# Designing a nanobody against a MORN repeat protein

The target is a MORN repeat variant from Flavobacteriaceae, possibly one domain of a larger protein. The site combines strands bearing leucine and aromatic side chains with a helical stretch near the C-terminus and several charged residues.

Target sequence: MKKSILFSLLFMISGISLSQPIHLENRYGKKVLFVEDRSIKNEDRYGEKLYHWDGVTIRRKDRYGDKLYHISRNEVRHKNRYGEKLYFFDGQTIRTKDRFGRKLYFLDGRVLREKDKYGEAIFYFKGIPERWVLIATVGYL

Starting nanobody (VHH): QLQLVESGGGLVQAGGSMRLSCAASRNPDFPTMGWHRQAPGKQRELVAKIFFSVAKYADSVKGRFTISRDNTKNTVYLQMNSLKVEDTAVYYCAAKAYNRPEEYWGQGTQVTVSS

Co-folded model of the target and the binder:
């Protein structure tokens, strides 16, 4: 059997949606967002598309939507690569602006917390979120 | 240019009800909207906010006040029931824009509860 056929079969078998609901605070909290592929939807998989990740930019709704965030390495900027510095990834910590910024949030496994690992839980993710997912949720804060 | 416009304030007797409204002139991109108040000689305090259709309230207003939102009109409401003299304050609408750090504020509307 060719490797491409086996890969396609494994993909189909694991094609049960890695649904990634986002809850307030903990896994029993209100489901507020839903991650599916490169989209974030309102509440669940039937919800309105709110944000789209094109690999570099978080956009409103879909791949034609207005640019919201640009993510390059550890830097997060408003709209595009020349935009205002908004956040910086420092390991599990999200800082304001750049690596010298104040601690804003902390990713404690599947839980986004205020400031550090002792902070109040804000969001719960079904799986460990990709960076763009984190930033899309942080936009609410 | 963004503006928050409050309406609905005024004079009301204790035990009465009042509904405040706040409309955003544009931009449905306010994931958080809410109400704060400032009584004479006091610091501004949170009254209620709505975040992902989940409302949170100050303890002093729980059970009496209800925040709600109409996304089609970019409007947030504060229904105030069983009003008390201590609810007398200037009420401010506030909104947090998506992907921006600052909050936006309305001019405020006076609510006066007479005994």

Every structure and change in binding here is predicted, not measured. Numbering is sequential along each chain and follows no antibody scheme. Residues belong to the binder unless marked as the target's. Each trial makes one or more swaps in the baseline, the best design so far.

## CDR1 and CDR2 at the target's C-terminus

Trial 1 is P31L, in CDR1. Computed against the baseline, it is strongly negative for binding. Proline rests against target Y140, whereas the leucine variant cannot be placed reliably on the target. There may be too little room for a longer, branched side chain.

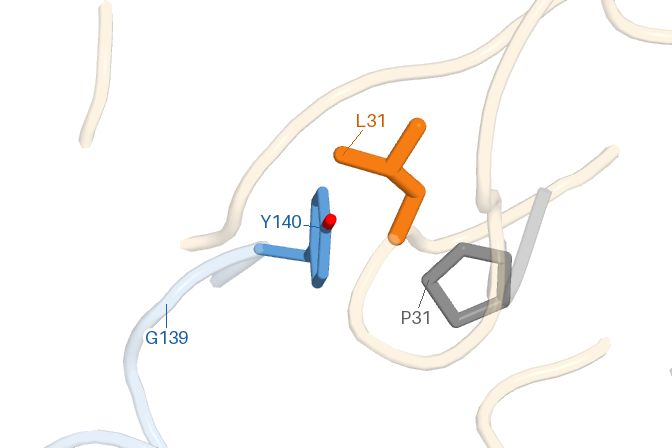
P31L beside target G139 and Y140, with the old side chain gray, the new one orange and target residues blue. These views use one predicted model apiece and draw its polar contacts as dashes; the text goes by what most predictions agree on, which may be fewer bonds.

Trial 2 is P31S+T32Q+F51L. Due to these swaps, the predicted interaction is reinforced. S31 keeps the contact with target Y140 and adds a hydrogen bond to its backbone. Where T32 only grazes target Y140, the longer Q32 hydrogen-bonds to the backbone of target Y140 and L141.

In CDR2, F51 lies against target L24, F123, Y140 and L141, while L51 makes only glancing contacts. The neighbouring F52 gains a backbone hydrogen bond to target K30. The new bonds may outweigh the lost packing, though this trial cannot apportion credit. All three swaps enter the baseline.

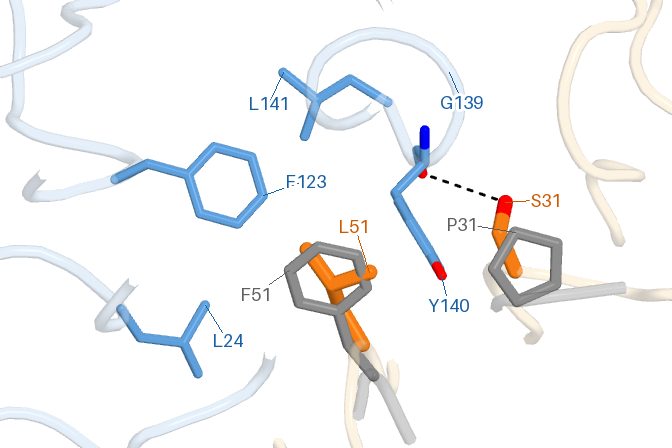
F51L and P31S with target L24, F123, G139, Y140 and L141.

Trial 3 puts a flag on the reversal S31P: a possible large loss of predicted affinity. Proline still touches target Y140, but serine's hydrogen bond disappears. So do those from Q32 to target Y140, F52 to target K30 and K96 to target G139. New contacts from S53 to target K30 and P101 to target Y87 do not compensate.

This isolates serine's value in the baseline. Proline has neither a hydroxyl nor a backbone NH to donate, and its rigid ring may unsettle neighbouring bonds.

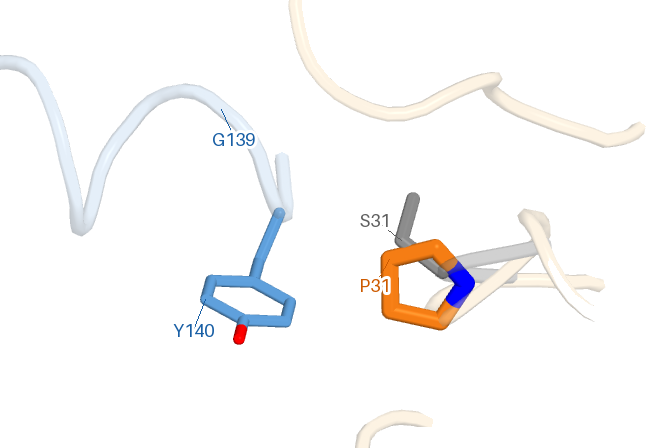
S31P beside target G139 and Y140.

## CDR3, CDR2 and the target's aromatic residues

When it comes to trial 4, Y98I+N99D in CDR3, predicted binding gets worse. Y98 nestles among target Y51, Y69, A136, G139 and Y140, hydrogen-bonding to the backbone of target A136. I98 retains packing with target Y51 and Y140, and its backbone bonds to target Y69.

N99 contacts target Y69 and shares a backbone hydrogen bond with target G139. D99 trades both for contact with target L68, while R100 gains a bond to target H78. Either the smaller side chain at 98 or the new charge at 99 could be responsible.

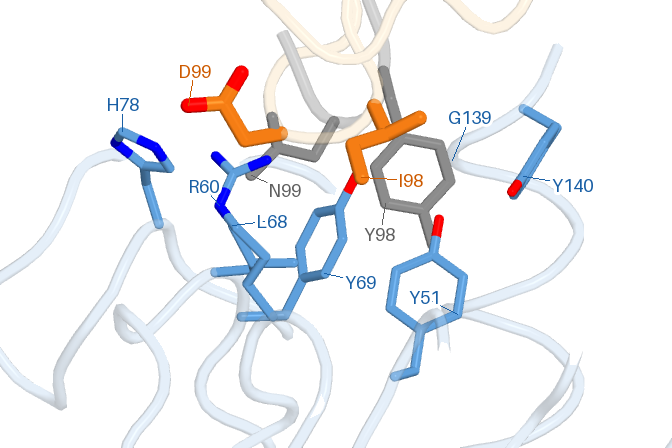
Y98I+N99D with target Y51, R60, L68, Y69, H78, G139 and Y140.

Trial 5, K56N+Y98V+N99M, is computed to be strongly negative for binding relative to the baseline. No dependable complex emerges. The swaps remove the charge that pairs K56 with target E25, the ring of Y98 and the amide of N99 beside target Y69, and their effects cannot be separated.

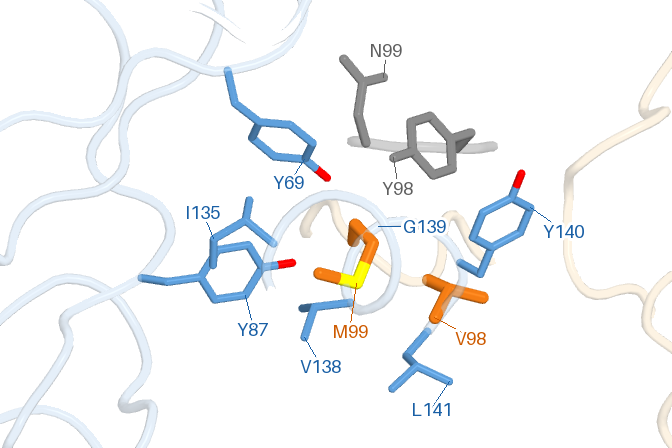
N99M and Y98V, laid onto the earlier design's pose, with target Y69, Y87, I135, V138, G139, Y140 and L141.

Trial 6 is F52Y+Y98R. Due to this pair, the modelled interaction is severely undermined. F52 occupies a hydrophobic patch formed by target L24, V32, L33, F123 and Y140. Tyrosine stays there but loses target L33 and the backbone bond to target K30. R98 contacts only target Y140, through packing and a hydrogen bond to its backbone.

Elsewhere, S31 shifts from target Y140 to target L141, and D29 loses its salt bridge with target R60. K49 gains one with target E114, and L51 settles against target L141. Both swaps plausibly bring too much polarity to oily surfaces, but neither is isolated.

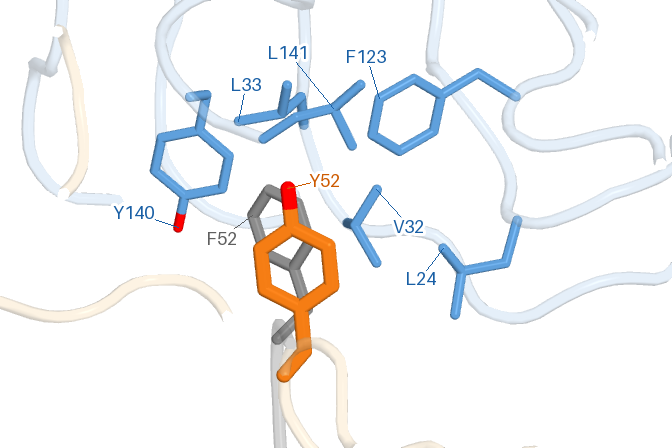
F52Y among target L24, V32, L33, F123, Y140 and L141.

## CDR1 and the target's backbone

Trial 7 raises a flag on Q32Y: a possible steep drop in predicted affinity. Glutamine bonds to the backbone of target Y140 and L141, while tyrosine yields no trustworthy binding arrangement. A rigid ring probably cannot reproduce the bonding geometry of a slim, flexible amide side chain.

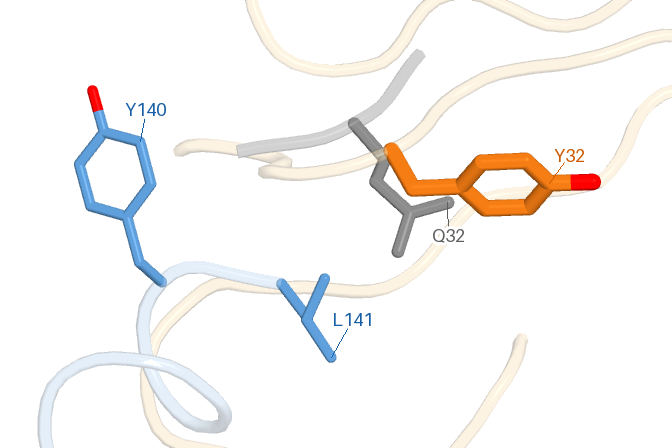
Q32Y beside target Y140 and L141.

Now, with S31W in trial 8, predicted binding gets much worse. Serine both touches and hydrogen-bonds to target Y140, and with tryptophan the binder's position becomes uncertain. Together with leucine and proline, this suggests that position 31 suits a small hydrogen-bonding residue.

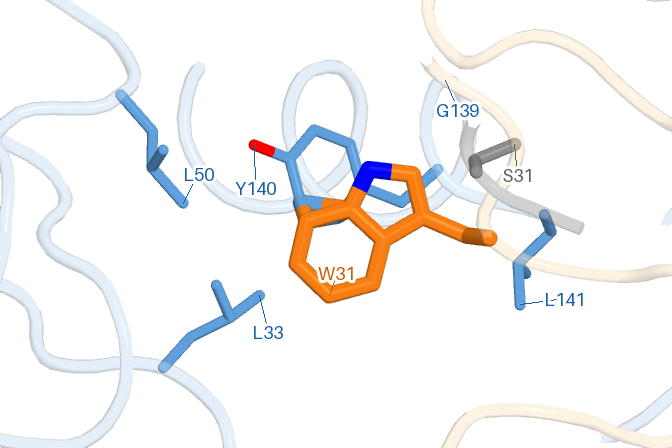
S31W with target L33, L50, G139, Y140 and L141.

## CDR2, the hydrophobic patch and its surroundings

Trial 9 is S53V. Computed against the baseline, it is heavily negative for binding. Serine merely brushes target K30, yet the valine variant has no convincing placement. The contacts do not explain this, although a beta-branched side chain might strain the loop.

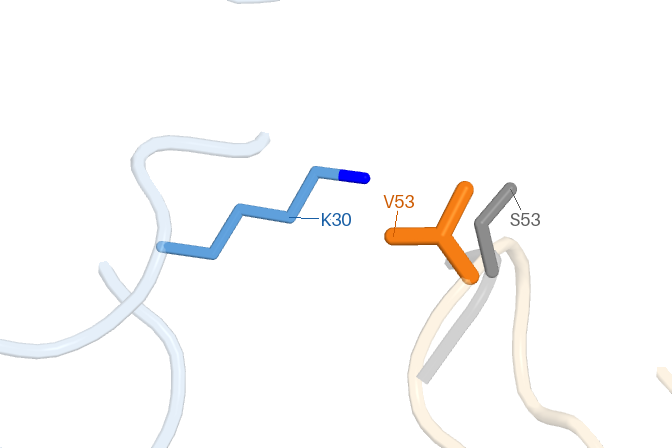
S53V, laid onto the earlier design's pose, beside target K30.

Trial 10 is D29A+F52M+P101R. Due to this combination, the predicted interaction is badly undermined. In the baseline, D29 pairs with target R60, F52 fills the hydrophobic patch and P101 in CDR3 leans on target L86. The variant's contacts are too uncertain to read. Losing the flat ring at 52 is a plausible cause, but any of these swaps could contribute.

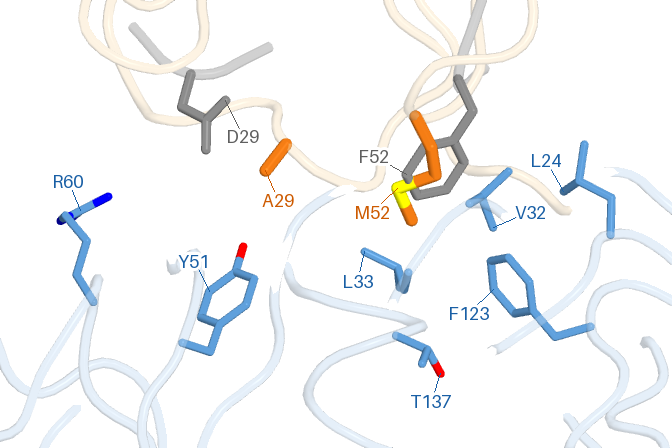
F52M and D29A with target L24, V32, L33, Y51, R60, F123 and T137.

Trial 11 puts a flag on V54Q: possibly no real change in predicted affinity. Glutamine rests against target L24 as valine does, presumably through its methylene groups. The salt bridge from D29 to target R60 disappears without evident cost. The baseline keeps valine.

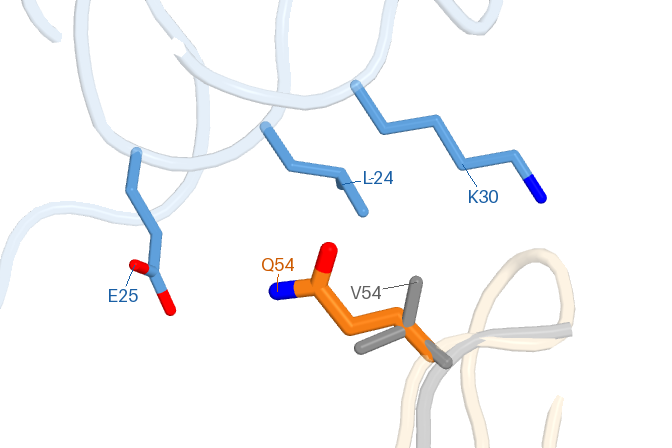
V54Q beside target L24, E25 and K30.

## CDR3 along the C-terminal helix

When it comes to K96Y, trial 12, modelled binding gets far worse. Lysine lies along target L141 and hydrogen-bonds to the backbone of target G139. With tyrosine, no reliable complex is found. A flexible chain with an amine tip may fit this helix end better than a broad ring.

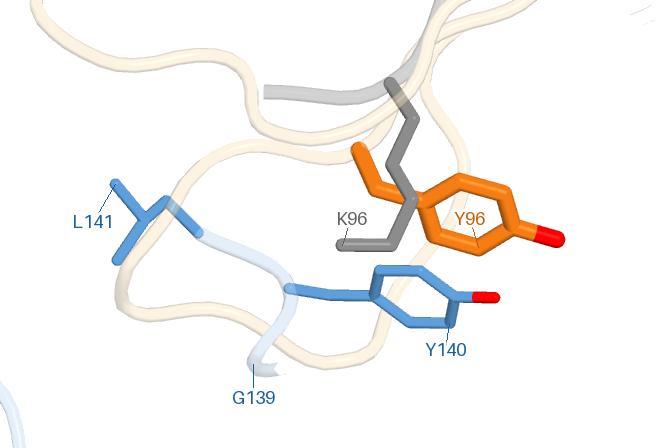
K96Y beside target G139, Y140 and L141.

Trial 13, K96N+A97D, is computed as strongly negative for binding against the baseline. Neither new residue can be located with confidence. Asparagine may fall short of lysine's contacts, while aspartate introduces a charge where A97 skims target G139. Either could account for the loss.

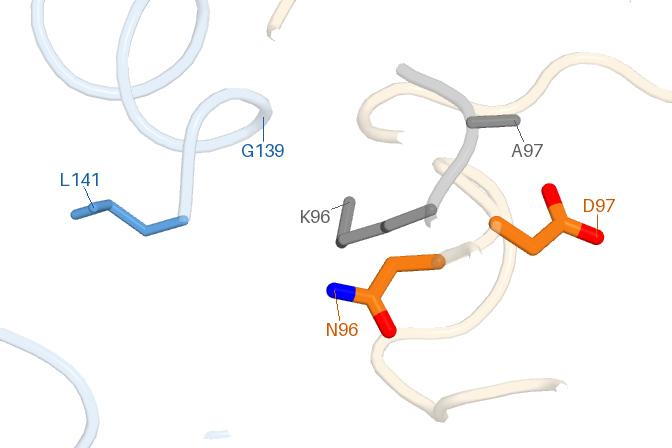
K96N+A97D beside target G139 and L141.

Trial 14 is Y98F. Due to this swap, the predicted interaction is undermined. Phenylalanine keeps target Y51, G139 and Y140, but loses target Y69 and A136, including the hydrogen bond to the latter's backbone. P101 also parts from target L86. An aromatic ring here seems to benefit from a hydroxyl that anchors it.

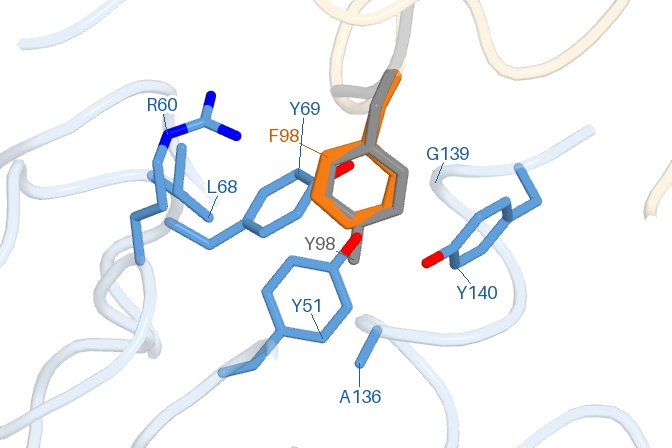
Y98F with target Y51, R60, L68, Y69, A136, G139 and Y140.

Trial 15 raises a flag on Y98I alone: a possible gain in predicted affinity. Of tyrosine's partners, isoleucine keeps only target Y140. However, N99 now touches and hydrogen-bonds to target Y51, and K56 gains a salt bridge with target E120, while D29 loses its own with target R60. Y98I joins the baseline.

The compact side chain may let N99 settle in, whereas phenylalanine keeps the bulk without the anchor. Trial 4 differs from this variant only by N99D, which points to aspartate as the liability there.

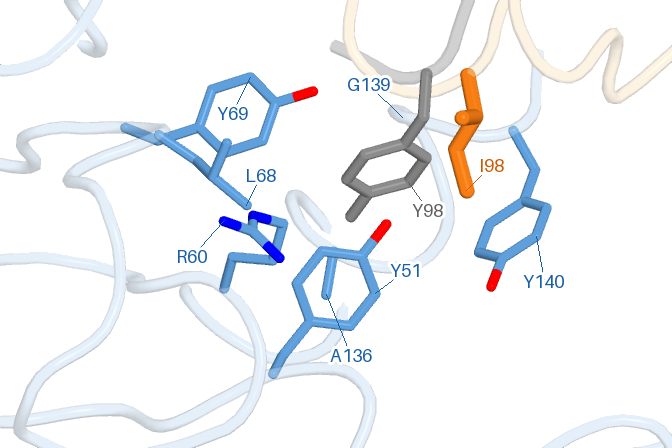
Y98I with target Y51, R60, L68, Y69, A136, G139 and Y140.

Now, with S53G+A97I in trial 16, predicted binding gets better. Glycine gives up serine's faint contact with target K30 and has no stable partner, while I97, like alanine, only grazes target G139. Direct contacts leave the gain unexplained. Loop shape may matter, since glycine permits turns that valine resists, but neither swap is tested alone. Both are carried forward.

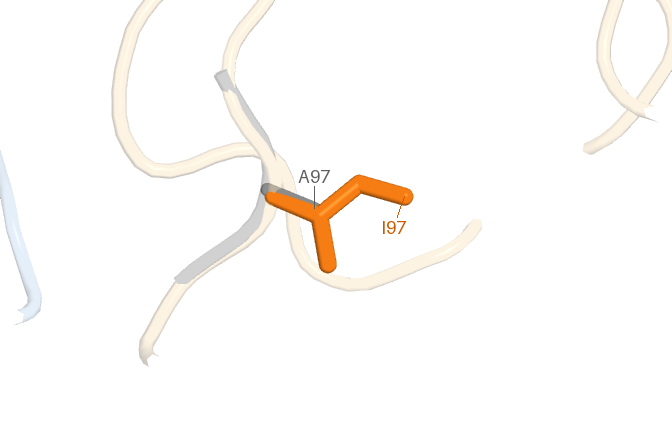
A97I, with no target residue near enough to be drawn.

## The whole interface

The best design overall carries P31S+T32Q+F51L+S53G+A97I+Y98I. It is predicted to bind far better than the starting nanobody, and its interface is modelled with confidence.

Final sequence: QLQLVESGGGLVQAGGSMRLSCAASRNPDFSQMGWHRQAPGKQRELVAKILFGVAKYADSVKGRFTISRDNTKNTVYLQMNSLKVEDTAVYYCAAKIINRPEEYWGQGTQVTVSS

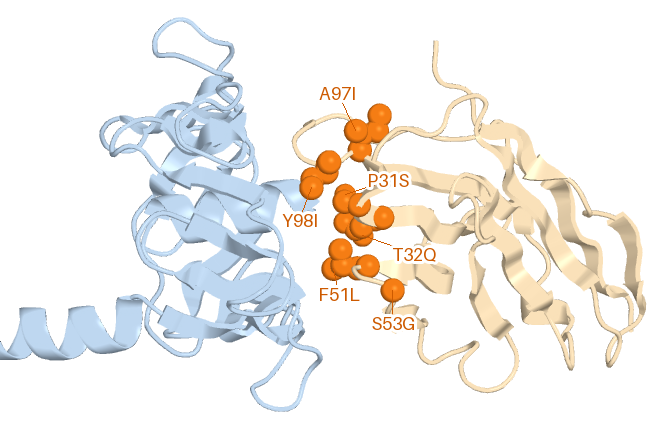
The final complex, with the target pale blue, the binder pale orange and side chains that differ from the start as orange spheres.

The predictions favor a binder that hydrogen-bonds to the backbone of target G139, Y140 and L141 while covering the nearby hydrophobic surface. In CDR1, that means a small, polar serine at 31 and a flexible glutamine at 32. In CDR2, F52 fills the patch around target L24 and F123, flanked by L51 and V54, with glycine at 53 and K56 pairing with a target glutamate. Position 54 also tolerates glutamine, and the D29 salt bridge appears dispensable.

In CDR3, they favor lysine at 96 along target L141, isoleucine at 98 against target Y140, and neutral asparagine at 99 bonding to target Y51, Y69 and G139. P101 adds contact with target L86, while I97 is supported only in company with G53.

They disfavor proline or bulk at 31, tyrosine at 32 or 96, valine at 53, phenylalanine at 98 and aspartate at 99. Replacing F52 also looks risky, though that evidence comes only from combined swaps.